Mutations in a minibinder against the Cyanophyceae UPF0367 protein HC771_08345

Target sequence: MNIIEISLKFTPMPMSVQRKEADDAQTVYQQVLDAIKAGSPSVLELTCEHQPEKKLALLTSEIAAVQTYEKSGATSGGKRPGFAFGME

Starting binder, 71 residues: SDDDDDDNRYVPIIELARDPNGRRRAYAYVYDAKKKTFRELSLEEVERLARRLRPKKRKEFLAVARRWFAS

Folding the sequences together gives this model.
Amino acid sequence: MNIIEISLKFTPMPMSVQRKEADDAQTVYQQVLDAIKAGSPSVLELTCEHQPEKKLALLTSEIAAVQTYEKSGATSGGKRPGFAFGME
Amino acid sequence: SDDDDDDNRYVPIIELARDPNGRRRAYAYVYDAKKKTFRELSLEEVERLARRLRPKKRKEFLAVARRWFAS
Repeated sequence: MNIIEISLKFTPMPMSVQRKEADDAQTVYQQVLDAIKAGSPSVLELTCEHQPEKKLALLTSEIAAVQTYEKSGATSGGKRPGFAFGME
Repeated sequence: SDDDDDDNRYVPIIELARDPNGRRRAYAYVYDAKKKTFRELSLEEVERLARRLRPKKRKEFLAVARRWFAS
């Protein structure tokens, strides 16, 4: 699985979504990066292939960083904040 | 010190996710830096907090929130 991890300015736990294919993950990473650079759209909606019912709506202005990397198997991010188990 | 970290910097995160019954539901959260935890918000609370956003950003954010909470 390929992780797209999004850090927010005032939220210490990152949000994440996943893609099976590296090319798809790169597309999502670029989508987020382009939004940060342009400051548009104001709201970024992201979906996850590992959790197909999951969607995130983030204010683009609140995104501090985006990164992508490959991870074998387990989901480590993207937990809802109120039910967060933390990555550690 | 005080319970107010700064001013109104609380910006909600909105998520569609599966609830314990397996149904897709909208959730909204804001991070409370003093308690180091997230607080779940109702749509009304999201709307109240969004008043701090600039008009275009507020409009677009609330449109998504209202759509997701209605579905």

Every structure and binding outcome here was computed, and none was measured.

The site centred on the target strand running from K55 to L59. The binder's first strand paired with it, I14 and L16 making backbone hydrogen bonds to target A57 and K55. The binder's second helix laid F61, V64 and W68 over a patch including target V43, A57 and L59, with polar contacts to S42, E45 and S61 around it. Aromatic residues on the binder's second and third strands met target loops at T11 to M13 and P81 to F83.

1. For binding the target, F61->H + R67->L was predicted to be severely detrimental. In the second helix, F61 had covered target V43 and L59, and R67 had formed a salt bridge with target E45. No reliable complex emerged. A more polar ring on a hydrophobic patch, the lost charge pair, or both could have been responsible.

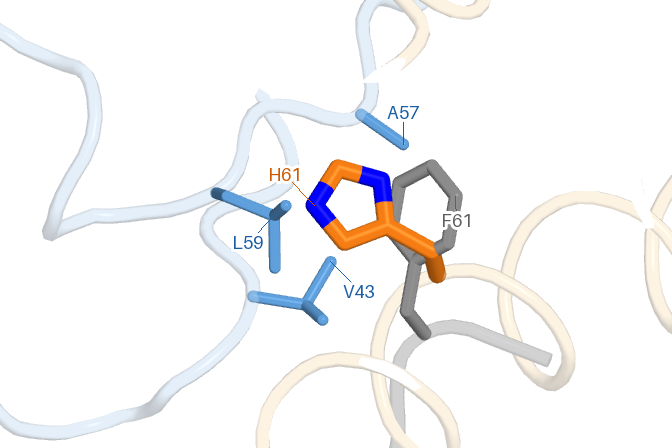
F61->H overlaid on the earlier pose, with the old side chain gray, the new one orange and target V43, A57 and L59 blue. Only one of the repeated predictions is pictured each time, with dashes for its possible hydrogen bonds; the text goes by what most predictions agree on, which may be fewer bonds.

2. The model suggested that I14->A + E15->D + R18->K + E60->Y left affinity far lower. First-strand I14, E15 and R18 had met target A57, L56 and E53 respectively, while helical E60 had hydrogen-bonded to target S42. The candidate could not be placed with confidence, leaving both the shortened strand side chains and the bulky tyrosine under suspicion.

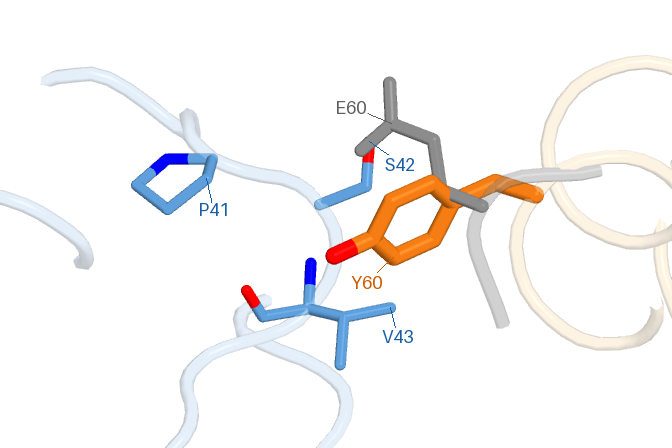
E60->Y overlaid on the earlier pose, near target P41, S42 and V43.

3. With R9->Y + V11->A + Y27->A + F61->L swapped in, predicted binding stayed about level with the best design so far. Y9 kept the loop's contact with target F10, and L61 still covered target V43 and L59, suggesting that this patch did not require a ring. A11 lost target L59 and A27 lost target F83, perhaps offset by new contacts such as binder I13 with target L58.

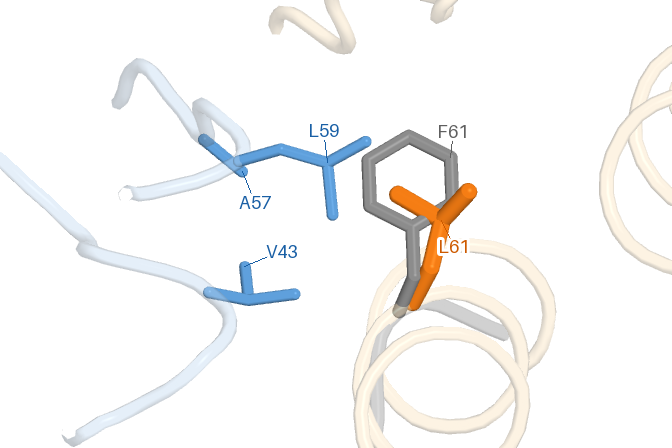
F61->L beside target V43, A57 and L59.

4. R9->I + Y29->L: a worse binder by prediction. I9 gave up the loop's contact with target F10. On the second strand, Y29 had rested against target P81 and G82, whereas L29 met F83. A flat ring may have suited that proline-glycine stretch better, although neither mutation was tested alone.

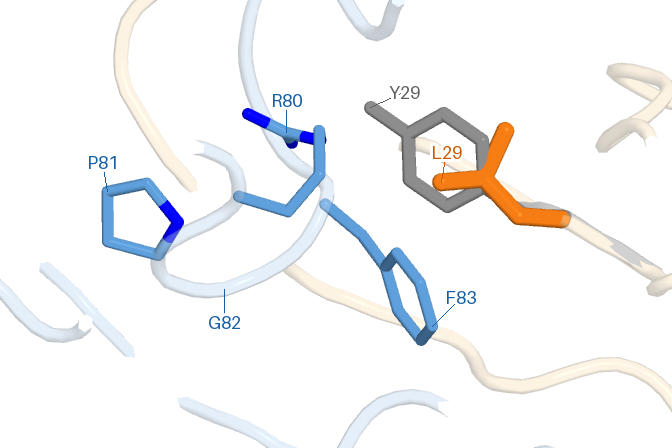
Y29->L beside target R80, P81, G82 and F83.

5. The computed effect of R9->P + I14->M + F38->N + E60->L on binding was strongly detrimental. No dependable pose was found. Third-strand F38 had nestled among target T11, M13 and P81, where a small polar asparagine probably fitted poorly. Leucine also lacked the carboxylate that E60 had offered target S42.

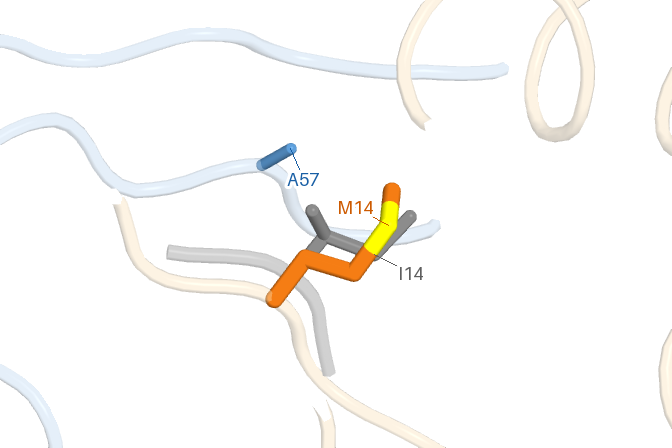
I14->M beside target A57.

6. Modelling indicated that V11->K + R18->N + K56->S lowered affinity. K11 stayed against target E62 but lost the valine's hydrophobic contact with L59. Neutral N18 still touched target E53, without the salt bridge. Either loss seemed a likelier cause than the change at helical K56, which had only grazed target S42.

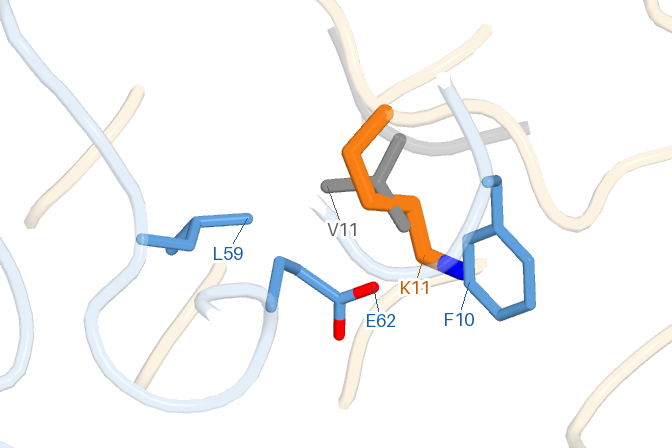
V11->K beside target F10, L59 and E62.

7. Given F38->Y + K57->Q + W68->M, the binder was expected to bind about as before. Y38 gained a hydrogen bond to the backbone of target M13 but left P81, and Q57 preserved the hydrogen bond to target S61. M68 kept target K55 and A57 while losing E45 and L56. Gains and losses may have cancelled.

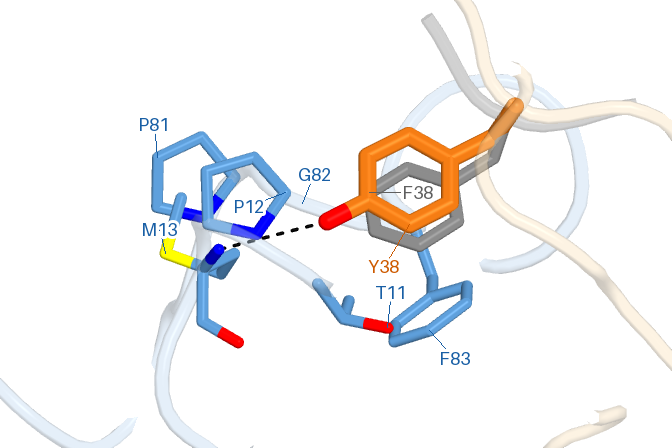
F38->Y beside target T11 to M13 and P81 to F83.

8. E60->D + W68->M: essentially no change in predicted binding. The shorter aspartate still hydrogen-bonded to target S42, though no longer to its backbone. Methionine again covered less than tryptophan, while binder V64 picked up target E45. The large ring at the helix end thus appeared replaceable.

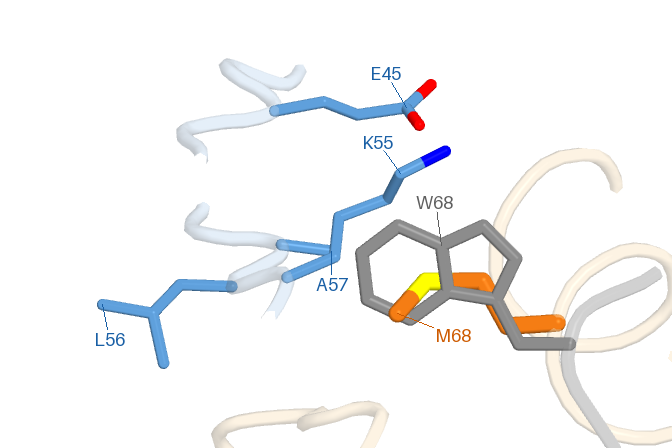
W68->M beside target E45, K55, L56 and A57.

9. As far as modelled binding went, R9->F + E60->R was highly detrimental. The complex was too uncertain for contacts to be read. Since candidate 3 had tolerated an aromatic residue at binder position 9, the likelier cause was the long, positive arginine replacing the acid beside target S42.

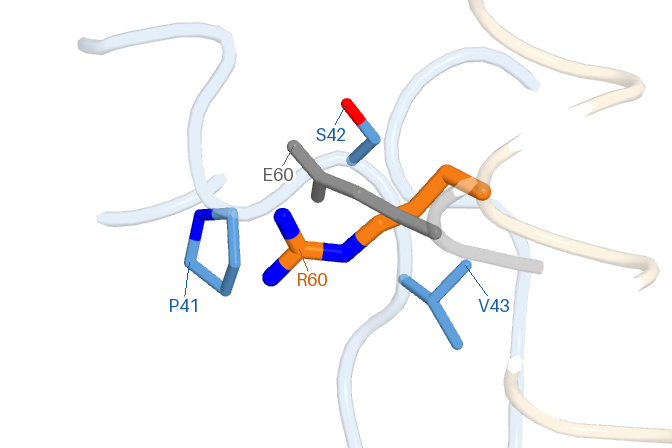
E60->R beside target P41, S42 and V43.

10. The model put affinity after R24->K + Y31->L far below that of the best design so far. On the second strand, R24 had hydrogen-bonded to the backbone of target E53, and Y31 had lain against target T11 and P12. Losing the ring against that proline was a plausible cause, but there was no trustworthy pose to confirm it.

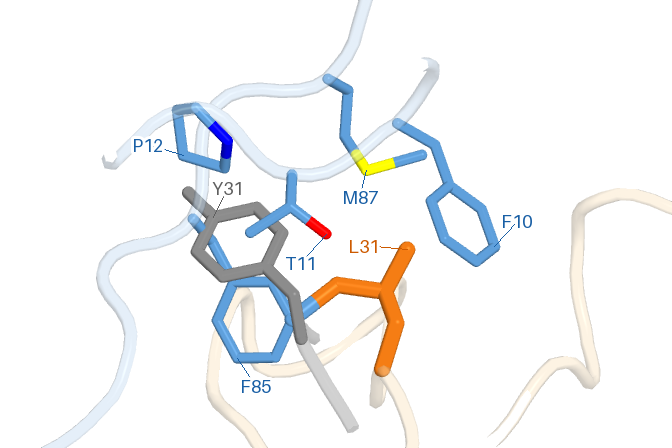
Y31->L beside target F10, T11, P12, F85 and M87.

11. With I14->L + E60->D, the design ended up a stronger predicted binder and became the best design so far. L14 kept the backbone pairing with target A57 and also packed against it, perhaps because leucine branches farther from the backbone. D60 held target S42, and binder I13 reached target L58. Both of those features had appeared without benefit in candidate 8, which pointed toward L14 without isolating it.

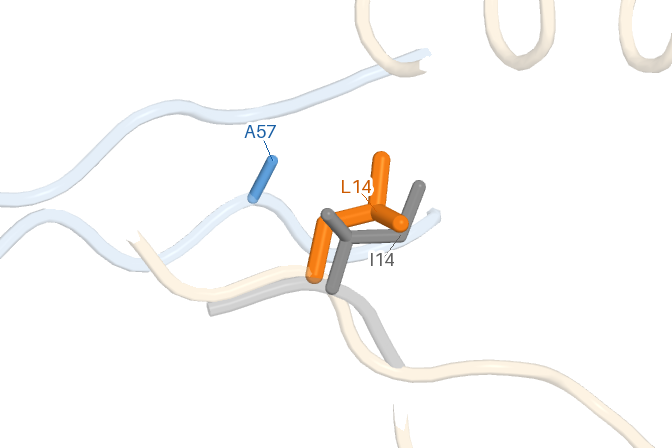
I14->L beside target A57.

12. V11->T + R24->V + F38->Y + K57->E: a better binder in the model, and all were carried forward. Binder T11 exchanged target L59 for L8 and hydrogen-bonded to E62. Y38 added target P12 and a hydrogen bond to the M13 backbone. E57 kept the bond to target S61, while V24 lay against target E53 without the arginine's hydrogen bond. The new hydroxyls plausibly helped, although Y38 had brought no net gain in candidate 7.

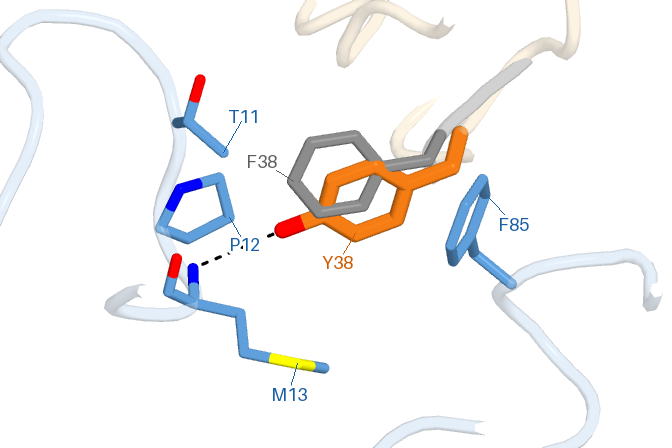
F38->Y beside target T11, P12, M13 and F85, with the old binder overlaid on the new pose.

13. For target binding, I13->V + R18->P + Y27->E + Y38->F was computed to be detrimental. P18 lost the salt bridge to target E53, and proline generally suits strands poorly. F38 lost the hydrogen bond to target M13. V13 traded target L8 for L56 and F85, and binder position 27 had no stable partner before or after. The missing polar contacts offered the simplest explanation.

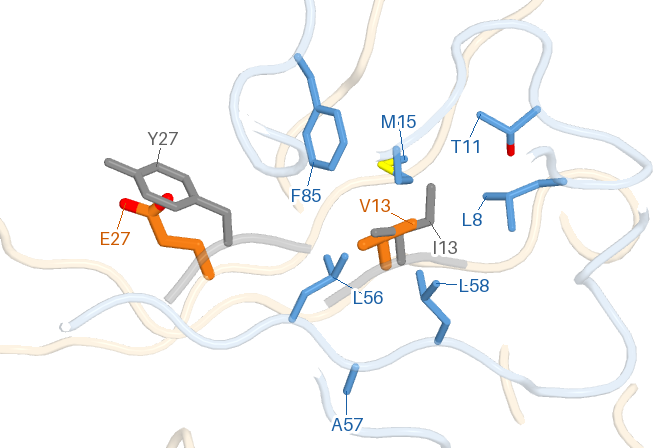
I13->V + Y27->E with target residues including L8, M15, L56, L58 and F85.

14. The model suggested that A17->S + E40->D + K56->R left affinity far higher, making this the best design so far. Third-strand E40 had had no lasting partner, whereas D40 formed a salt bridge with target R80. Binder E15 and Y27 also met R80, and binder T11 gained a hydrogen bond to the backbone of target K9. S17 and R56, like their predecessors, only brushed target E53 and S42. Securing R80 was the likeliest explanation, though D40 was not tested alone.

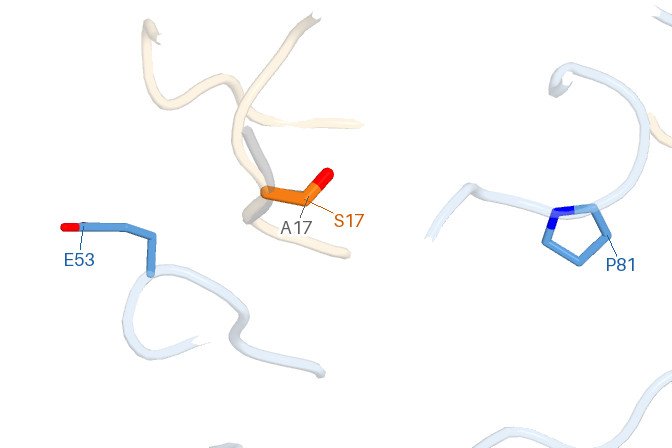
A17->S with target E53 and P81.

15. Swapping in T11->W + R18->D + Y38->F + E57->R gave a much weaker predicted binder. W11 touched target L59 and E62 but lost the hydrogen bonds to K9 and E62. D18 put a negative charge near target E53, presumably turning attraction into repulsion. F38 and R57 gave up hydrogen bonds to target M13 and S61, and binder E15 and Y27 lost target R80. The damage was probably shared.

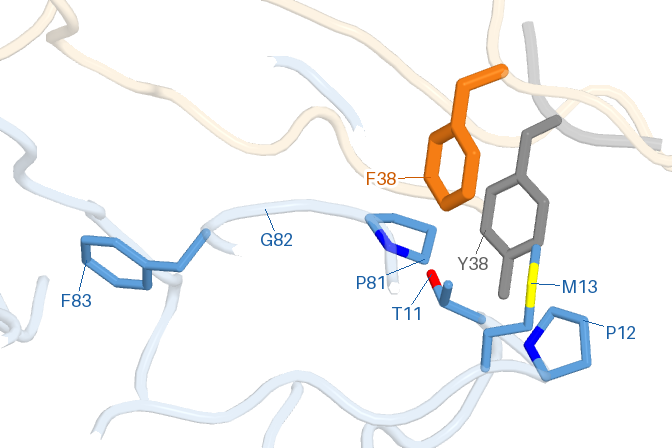
Y38->F beside target T11 to M13 and P81 to F83.

16. D2->Y + Y27->F: a poorer binder by computation. Binder position 2 made no persistent contact in either form. Y27 had leaned on target R80 and F27 did not, suggesting that the hydroxyl helped hold the ring by the arginine. Alanine had been tolerated here in candidate 3, but that was before R80 joined the interface.

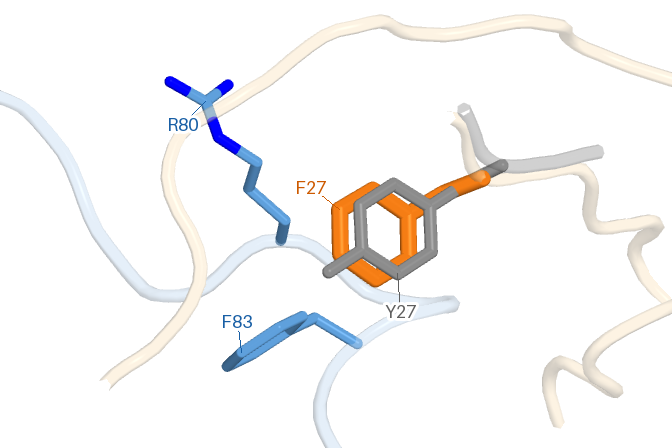
Y27->F with target R80 and F83.

The best design overall was candidate 14, predicted to bind far better than the start. It carried V11->T + I14->L + A17->S + R24->V + F38->Y + E40->D + K56->R + K57->E + E60->D.

Final sequence: SDDDDDDNRYTPILELSRDPNGRVRAYAYVYDAKKKTYRDLSLEEVERLARRLRPRERKDFLAVARRWFAS

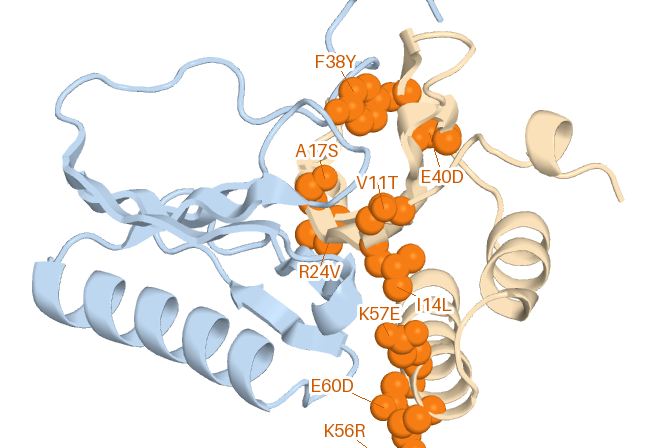
The final complex, with the target pale blue, the binder pale orange and side chains that differ from the start as orange spheres.

The predictions favored a binder strand paired with target K55 and A57 through L16 and L14, with hydrophobic helix residues at binder positions 61 and 68 covering target V43, L59 and A57. Leucine at 61 and methionine at 68 were tolerated in combination with other mutations. Against the target's loops, they favored tyrosines at binder positions 27, 29, 31 and 38, with Y38 bonding to the target M13 backbone.

Around this core, the favored design matched charges: binder D40 with target R80, R18 with target E53, and R67 with target E45. It also supplied hydrogen-bond partners: binder T11 for target K9 and E62, E57 for target S61, and D60 for target S42. The changes to avoid, all inferred from combined mutations, were a bulky non-acidic residue at binder position 60, loss of arginine at 18, histidine at 61, loss of the rings at 29, 31 or 38, and removal of the hydroxyls at 11, 27 or 38 once their contacts had formed.